# Reading a Nanobody Interface Against an MMB_0454 Family Protein

Some protein surfaces ask for two kinds of chemistry at once. The target here, an MMB_0454 family protein from Metamycoplasma equirhinis, does so along one strand. F12 and F14 offer greasy aromatic surface, while Q15 and D17, a little further along, are polar or charged. Nearby, T20, S83 and L84 sit on helices. A binder has to satisfy the oily part without neglecting the negative charge on D17.

Target sequence: MNYIFVNTKMNFTFQVDIETIKKSINQIFENDDNEIKINNLQINPNMQHSNIEINLTYQIKSLNNFAFETKKILFLIEQKINSLINTKPTNINLVFKGVY

The binder is a nanobody, a single antibody domain that usually recognises its target through three loops, the CDRs. Its residues are numbered straight along the chain, not by an antibody scheme.

Starting nanobody sequence: QVQLVESGGGSVQAGGSLRLSCAASGSISSFGAVGWFRQAPGKEREGVAALDIGLNIRYYADSVKGRFTVSLDNAKNTVYLQMNSLKPEDTALYYCAAGLQPPDRRNPFTGYDYWGQGTQVTVSA

Folding the sequences together gives this model.
Amino acid sequence: MNYIFVNTKMNFTFQVDIETIKKSINQIFENDDNEIKINNLQINPNMQHSNIEINLTYQIKSLNNFAFETKKILFLIEQKINSLINTKPTNINLVFKGVY
Amino acid sequence: QVQLVESGGGSVQAGGSLRLSCAASGSISSFGAVGWFRQAPGKEREGVAALDIGLNIRYYADSVKGRFTVSLDNAKNTVYLQMNSLKPEDTALYYCAAGLQPPDRRNPFTGYDYWGQGTQVTVSA
């Protein structure tokens, strides 16, 4: 099983595929003014299929804005995950691989 | 005009399985939402399962969670409802429906403007 179940306080649930989450994150960083290059993205559901951990390996175009770009990555990913599964991810692990 | 035609209904004993199909006359990928609804005699029509076509997010009424699966085959322009572990209370006329907008996360069974004629599912004890 490769998806997340989201229980609601109403009489339904919804199901989000891990592949949908992965595509959505990759799309955040595909525009022309993005300083970030994603090298690897791993998304692992928990045993209850209720949340995810994210492992992202990335490079940046310039070290001048490293702190800003790292905060931007975290913010954009958290907002996207909240929009898809109604919660922040359990964890986002970032691995910086240098300048590209 | 888009027409939706359901098939695959029938009679089955409790614990059995059925797969419903919904063929669309137009491109189903042009919709934001497709869904399955059911109406038992003397009851209001209720949502069963729905699919956000763009994001592939699947919604299920709690009464069918874990037993029913909604899916879309774009190549065949067909929506499916796989129904497993059927119970007598699943007996109903089942409708396929589509909407132009994606399902609302808070109300996933509203906003459907295109409806099929229905296919009967009968589950005996």
């Amino acid at each position: 099983m490769n998806y997340i179940f989201v229980n609601t306080k109403m009489n339904f649930t919804f199901q989000v595929d891990i592949e949908t989450i992965k595509k959505s994150i990759n799309q955040i960083f595909e525009n022309d003014d993005n300083e970030i290059k994603i090298n690897n993205l791993q998304i692992n559901p928990n045993m209850q299929h209720s949340n995810i951990e994210i492992n992202l390996t990335y490079q940046i175009k310039s070290l001048n804005n490293f702190a800003f770009e790292t905060k931007k990555i975290l913010f954009l990913i958290e907002q996207k995950i909240n929009s898809l599964i109604n919660t922040k991810p359990t964890n986002i692990n970032l691995v910086f691989k240098g300048v590209y | 005009q888009v027409q939706l035609v359901e098939s695959g209904g029938g009679s089955v004993q409790a614990g059995g399985s059925l797969r419903l199909s919904c063929a669309a006359s137009g491109s189903i990928s042009s919709f934001g939402a497709v869904g399955w609804f059911r109406q038992a005699p003397g009851k209001e029509r209720e949502g069963v399962a729905a699919l956000d076509i763009g994001l592939n997010i699947r919604y299920y009424a709690d009464s069918v969670k874990g037993r029913f699966t909604v899916s879309l085959d774009n190549a065949k322009n067909t929506v499916y409802l796989q129904m497993n572990s059927l119970k007598p209370e699943d007996t109903a006329l089942y409708y396929c429906a589509a909407g132009l907008q994606p399902p609302d996360r808070r109300n996933p069974f509203t906003g459907y403007d295109y409806w099929g004629q229905g296919t009967q599912v009968t589950v005996s004890a």

In the starting model, CDR2 does much of the work. The backbone of L55 hydrogen-bonds to T20, N56 hydrogen-bonds to D17, and I57 and Y59 lie against the phenylalanine-rich strand. R58 pairs with D17. Framework residues Y60, D62 and K65 extend the contact, and CDR3 adds R105 and P108.

The structures and the binding effects below all come from computation; treat them as reasonable guesses, not laboratory results. Each candidate is compared with the parent sequence, meaning the best design up to that point.

## 1. R58G + P108G

Does R58G + P108G leave binding intact?

Prediction: No, it severely impairs binding. The parent sequence stays.

In the parent, R58 in CDR2 forms a salt bridge with target D17 and a backbone-to-backbone hydrogen bond with Q15. P108 in CDR3 rests against F12. The model cannot place either glycine reliably, so their new contacts are unknown. Glycine has no side chain to offer D17 or F12, which probably matters, but the two mutations cannot be separated here.

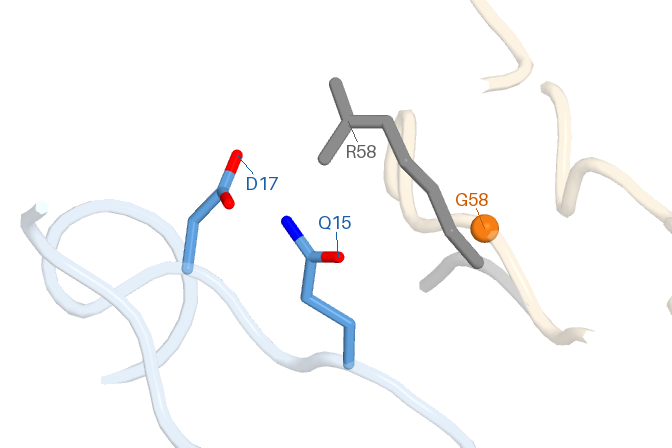
R58G laid onto the parent's pose near target residues Q15 and D17, with the old side chain in gray, the new one in orange and the target in blue. The close-ups each come from a single predicted structure, whose polar contacts are dashed; the discussion ignores those that don't recur across predictions.

## 2. R58F + P108W

Summarise the binding consequence of the R58F + P108W variant for the target.

Prediction: Sharply reduced binding. The parent sequence is unchanged.

The same two positions now receive large aromatic residues. Phenylalanine at 58 carries no charge, so it cannot replace arginine's salt bridge with D17. Tryptophan at 108 is far bulkier than the proline that touches F12. Neither new side chain has a dependable predicted position. The lost charge is a likely contributor, though the pair leaves each mutation's share open.

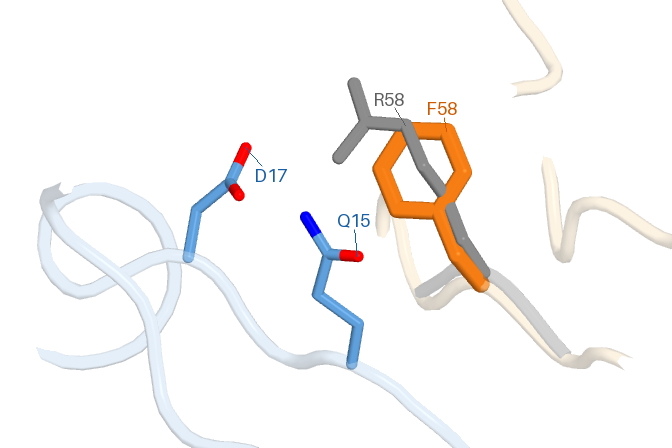
R58F laid onto the parent's pose, beside target residues Q15 and D17.

## 3. Y59L + R105L

Does Y59L + R105L improve binding, or is it a liability?

Prediction: It's a serious liability. The parent sequence is kept.

Y59 in CDR2 lies against target F12 and F14. R105 in CDR3 touches F14 and L84, and its side chain hydrogen-bonds to the backbone of S83 and L84. Leucine is greasy enough for the first site, but it cannot make R105's hydrogen bonds. That may explain part of the drop. The variant's own contacts can't be read with confidence, and the two effects remain entangled.

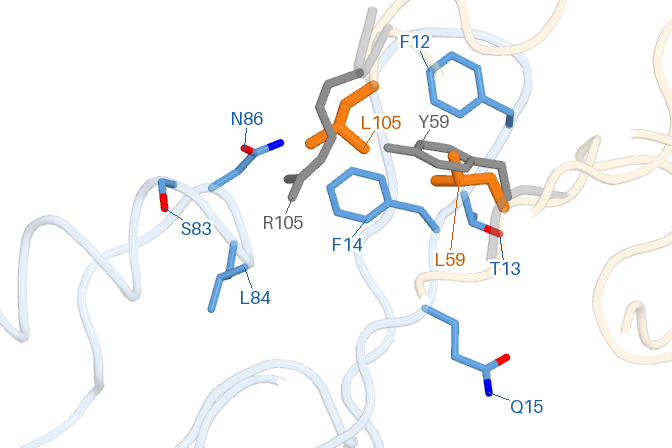
Y59L and R105L laid onto the parent's pose, with target residues F12, T13, F14, Q15, S83, L84 and N86.

## 4. Y59F + N107R

Would Y59F + N107R tighten or loosen the grip on the target?

Prediction: Tighten it. This candidate becomes the new parent sequence.

F59 keeps the contacts that Y59 had with target F12 and F14, shedding only tyrosine's polar hydroxyl. Residue 107, in CDR3, has no steady target contact either as asparagine or as arginine. A less polar side chain plausibly suits the two phenylalanines, but the contacts do not show which mutation brings the gain.

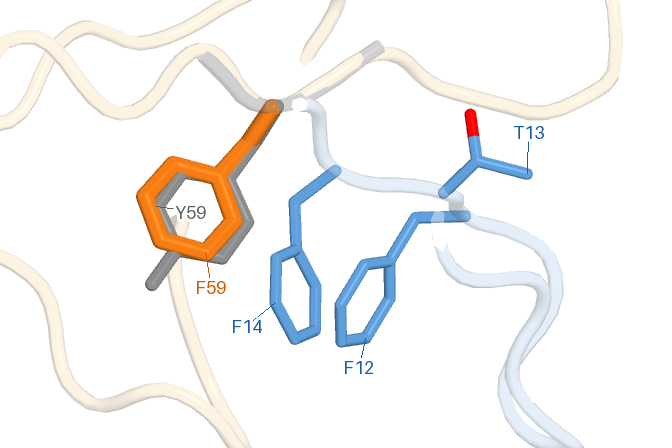
Y59F beside target residues F12, T13 and F14.

## 5. I57D + F59M

Say what I57D + F59M does to the interaction with the target.

Prediction: It loosens the interaction drastically. The parent sequence from candidate 4 stands.

In CDR2, I57 covers target F14 and V16, while F59 covers F12 and F14. Aspartate puts a negative charge where a greasy side chain had been, a poor match for F14 and V16. Methionine is still nonpolar but not aromatic. Neither replacement is placed reliably. The buried charge is the natural suspect, yet the pair doesn't prove it.

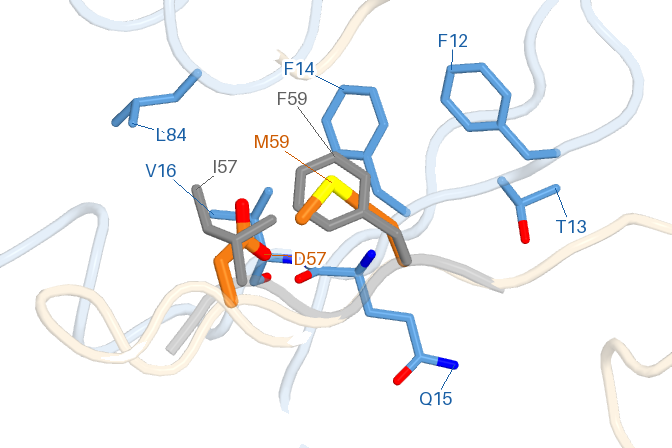
I57D and F59M laid onto the parent's pose, with target residues F12, T13, F14, Q15, V16 and L84.

## 6. R58K

Suppose someone swapped in R58K. Would that be an upgrade for binding?

Prediction: No, a downgrade, though a less drastic one than in the other losing candidates so far. R58 stays.

In the current parent, R58 has a side-chain hydrogen bond to target Q15 as well as its salt bridge with D17 and its backbone pairing with Q15. K58 keeps only the backbone pairing. Elsewhere, Y60 loses its packing on Q15, while D62 gains a hydrogen bond to T13. Lysine has arginine's positive charge but fewer hydrogen-bonding groups, which may be why it does not hold both partners.

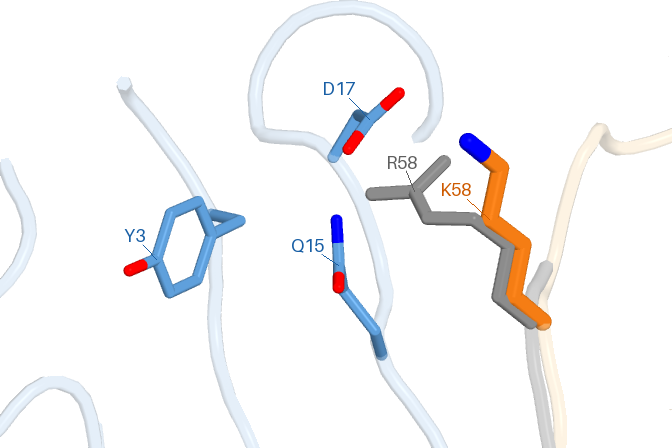
R58K beside target residues Y3, Q15 and D17.

## 7. L55Y + F59H

Does L55Y + F59H leave binding intact?

Prediction: No, it impairs binding badly. The parent sequence is retained.

L55 in CDR2 hydrogen-bonds to target T20 through its backbone, and its side chain now also packs there. F59 sits on F12 and F14. Tyrosine is larger and more polar than leucine, and histidine is more polar than phenylalanine, so both changes could disturb snug, greasy contacts. The model gives no trustworthy placement for either, and the blame can't be divided.

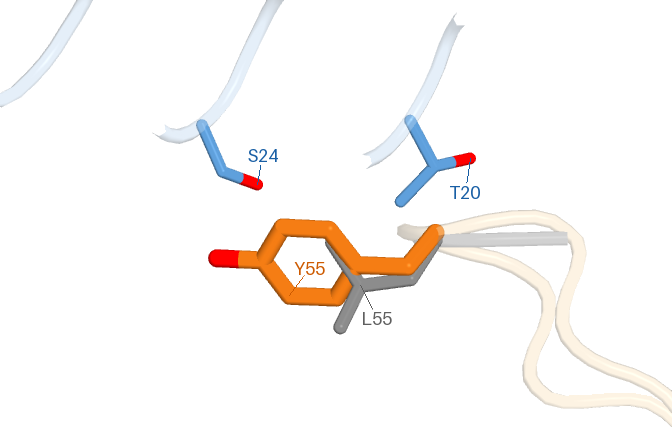
L55Y laid onto the parent's pose, beside target residues T20 and S24.

## 8. P108I

Summarise the binding consequence of the P108I variant for the target.

Prediction: Greatly reduced binding. P108 remains in the parent sequence.

This is the first look at position 108 alone. P108, in CDR3, packs on target F12. Isoleucine is also nonpolar, so greasiness by itself evidently isn't enough in the model. Proline's rigidity may help to hold the loop in shape, but I108 has no reliable predicted contacts with which to test that idea.

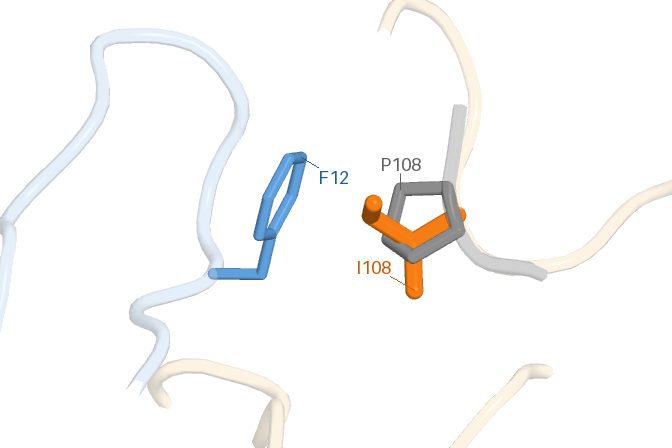
P108I laid onto the parent's pose, beside target residue F12.

## 9. L55V

Does L55V improve binding, or is it a liability?

Prediction: It's a major liability. L55 is kept.

The mutation looks mild: one nonpolar side chain for a slightly smaller one. Leucine packs on target T20, and the backbone at this position hydrogen-bonds to the same residue. Valine may reach T20 less well, but that small size difference hardly accounts for so large a fall. With V55's contacts uncertain, the cause stays open.

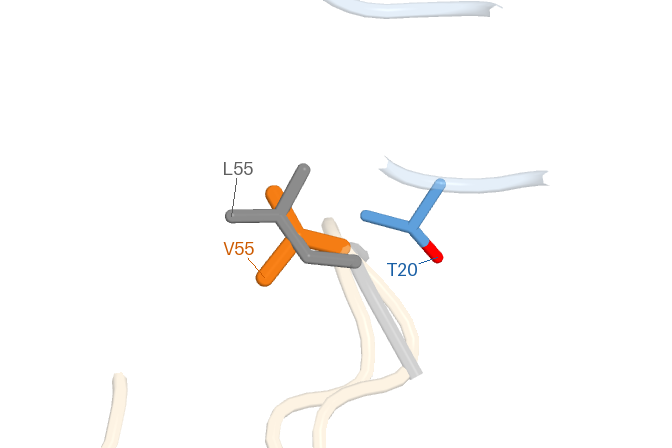
L55V beside target residue T20.

## 10. R58S + F59L

Would R58S + F59L tighten or loosen the grip on the target?

Prediction: Loosen it, and by a wide margin. Neither mutation enters the parent sequence.

These neighbours in CDR2 do different jobs. R58 handles target Q15 and D17; F59 handles F12 and F14. Serine is short and uncharged, so it cannot form the salt bridge with D17. Leucine remains nonpolar but loses the aromatic ring. Both new residues lack a confident placement, and this candidate alone can't tell us which one hurts.

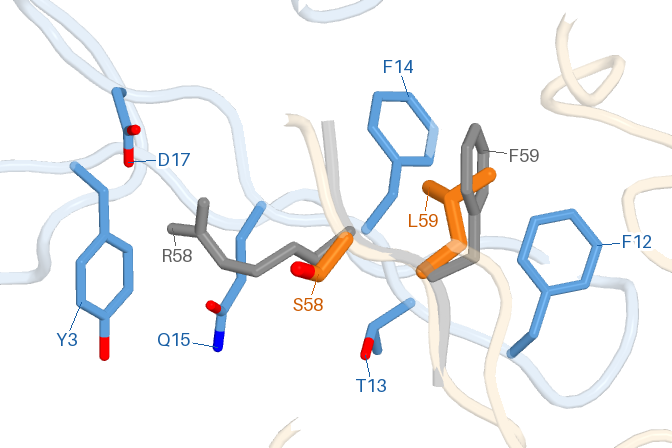
R58S and F59L laid onto the parent's pose, with target residues Y3, F12, T13, F14, Q15 and D17.

## 11. R58S

Say what R58S does to the interaction with the target.

Prediction: It loosens the interaction severely. The parent sequence keeps R58.

With F59 left alone, serine at 58 is still very costly. The parent's arginine joins target Q15 through both backbone and side chain and pairs with D17's negative charge. Serine cannot supply that opposite charge, the likeliest reason for the loss. S58's actual contacts are too uncertain to say what, if anything, survives.

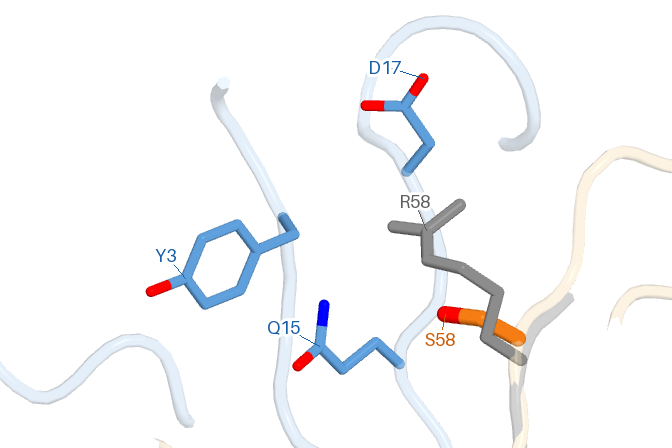
R58S beside target residues Y3, Q15 and D17.

## 12. L55R

Suppose someone swapped in L55R. Would that be an upgrade for binding?

Prediction: No, a steep downgrade. The parent sequence does not change.

L55 brings a compact, nonpolar side chain to target T20, alongside its backbone hydrogen bond. Arginine is longer and positively charged, and T20 has no charge to pair with it. That mismatch could explain the result, although the model does not settle on a dependable position for R55.

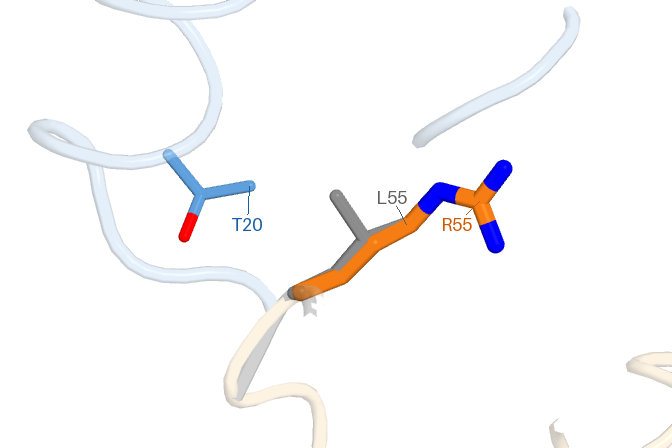
L55R laid onto the parent's pose, beside target residue T20.

## 13. F59L

Does F59L leave binding intact?

Prediction: No, it impairs binding heavily. F59 stays in the parent sequence.

Here the contacts are readable, and they are puzzling. L59 still packs on target F12 and F14, just as F59 does. Elsewhere, N56 loses its hydrogen bond to D17 and R58 loses its side-chain hydrogen bond to Q15, while D62 gains one to T13. The lost polar contacts may contribute, but they don't clearly account for a drop this large.

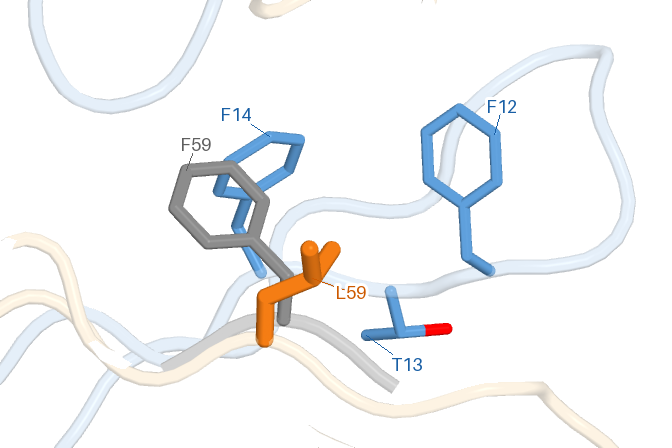
F59L beside target residues F12, T13 and F14.

## 14. F59H + P108H

Summarise the binding consequence of the F59H + P108H variant for the target.

Prediction: Strongly reduced binding. The parent sequence carries on.

F59 and P108 come from different CDRs, yet both touch target F12, and F59 also covers F14. Two histidines make this nonpolar patch more polar, a plausible handicap. Neither histidine is modelled reliably, so the damage can't be assigned to one site.

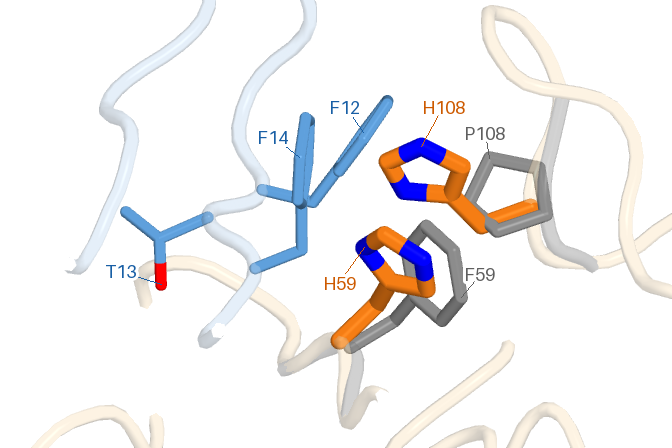
F59H and P108H laid onto the parent's pose, with target residues F12, T13 and F14.

## 15. P108R

Does P108R improve binding, or is it a liability?

Prediction: It's a heavy liability. P108 is retained.

Proline in CDR3 gives target F12 a small, nonpolar partner. Arginine is long and charged, which probably makes it a poor substitute against that phenylalanine. Its new contacts cannot be read with confidence.

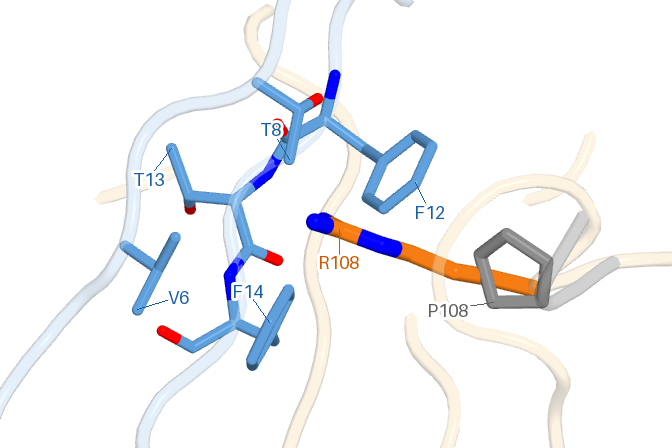
P108R laid onto the parent's pose, with target residues V6, T8, F12, T13 and F14.

## 16. R58Y + F59Y

Would R58Y + F59Y tighten or loosen the grip on the target?

Prediction: Loosen it substantially. The parent sequence holds.

F59Y restores the starting design's residue, and Y59 still packs on target F12 and F14. Y58 keeps the backbone pairing with Q15 and packs against that residue, but the salt bridge with D17 disappears. N56 loses its hydrogen bond to D17 too. An uncharged tyrosine can't replace arginine's charge, a likely part of the problem, though two mutations are in play.

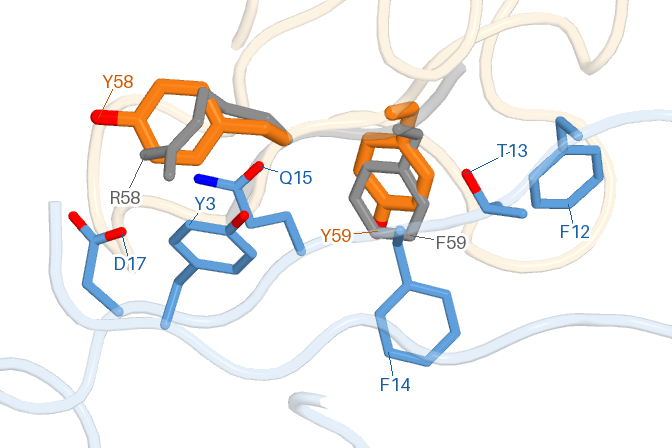
R58Y and F59Y beside target residues Y3, F12, T13, F14, Q15 and D17.

## 17. L55F

Say what L55F does to the interaction with the target.

Prediction: It loosens the interaction markedly. L55 remains.

Phenylalanine is nonpolar like leucine, but bulkier and aromatic. Leucine's contact with target T20 may leave little room for the extra size. F55 has no reliable predicted contacts, so this remains a tentative reading.

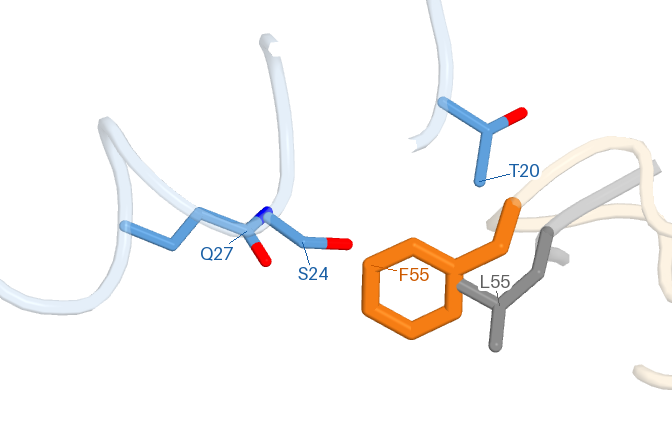
L55F beside target residues T20, S24 and Q27.

## 18. F59V

Suppose someone swapped in F59V. Would that be an upgrade for binding?

Prediction: Yes, an upgrade. F59V enters the parent sequence.

V59 is smaller than F59 but still packs on target F12 and F14. D62 gains a hydrogen bond to T13, while N56 loses its bond to D17 and R58 its side-chain bond to Q15. All of those shifts also appear with F59L, which fares far worse. One visible difference is that P108 now packs on F14 as well. That may help, but the contacts don't fully explain why valine succeeds where leucine fails.

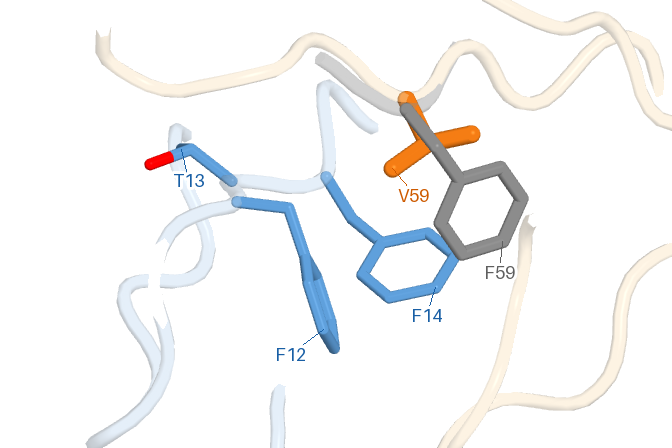
F59V beside target residues F12, T13 and F14.

## The final design

The overall best is the last parent sequence, which differs from the starting nanobody by Y59V and N107R. It is predicted to bind far better than the start, through an interface modelled with moderate confidence.

Final nanobody sequence: QVQLVESGGGSVQAGGSLRLSCAASGSISSFGAVGWFRQAPGKEREGVAALDIGLNIRVYADSVKGRFTVSLDNAKNTVYLQMNSLKPEDTALYYCAAGLQPPDRRRPFTGYDYWGQGTQVTVSA

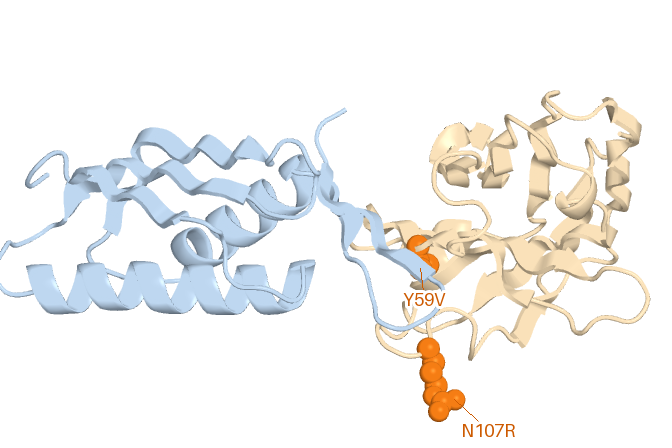
The whole final complex, with the target in pale blue, the binder in pale orange and the side chains that differ from the start as orange spheres.

## What this target wants from a binder

The predictions favor a nonpolar surface facing F12 and F14, with a positive charge held beside D17.

Position 58 gives the clearest lesson: keep arginine. Lysine alone is worse and serine alone far worse, while glycine, phenylalanine and tyrosine all appear in losing pairs. Charge seems to matter, but lysine shows that charge by itself isn't enough.

Position 59 wants a nonpolar side chain, but a particular one. Valine is the best found, and phenylalanine arrives in a winning pair. Leucine fails alone despite touching the same phenylalanines, so counting greasy contacts is a poor guide. Methionine and histidine appear only in losing pairs, so their own costs are unsettled.

Positions 55 and 108 favor what is already there. Leucine at 55 beats valine, phenylalanine and arginine, each tested alone, and tyrosine loses in a pair. Proline at 108 beats isoleucine and arginine alone; glycine, tryptophan and histidine lose in company. At both sites, even nonpolar replacements are predicted to be costly.

The evidence is thinner at 57 and 105, each changed only alongside another residue. Keeping isoleucine against F14 and V16, and arginine at the backbone of S83 and L84, is the cautious choice. Arginine at 107 belongs to the best design, but with no steady contact its contribution is unknown.

Above all, avoid removing the positive charge near D17, and don't assume that similar side chains are interchangeable.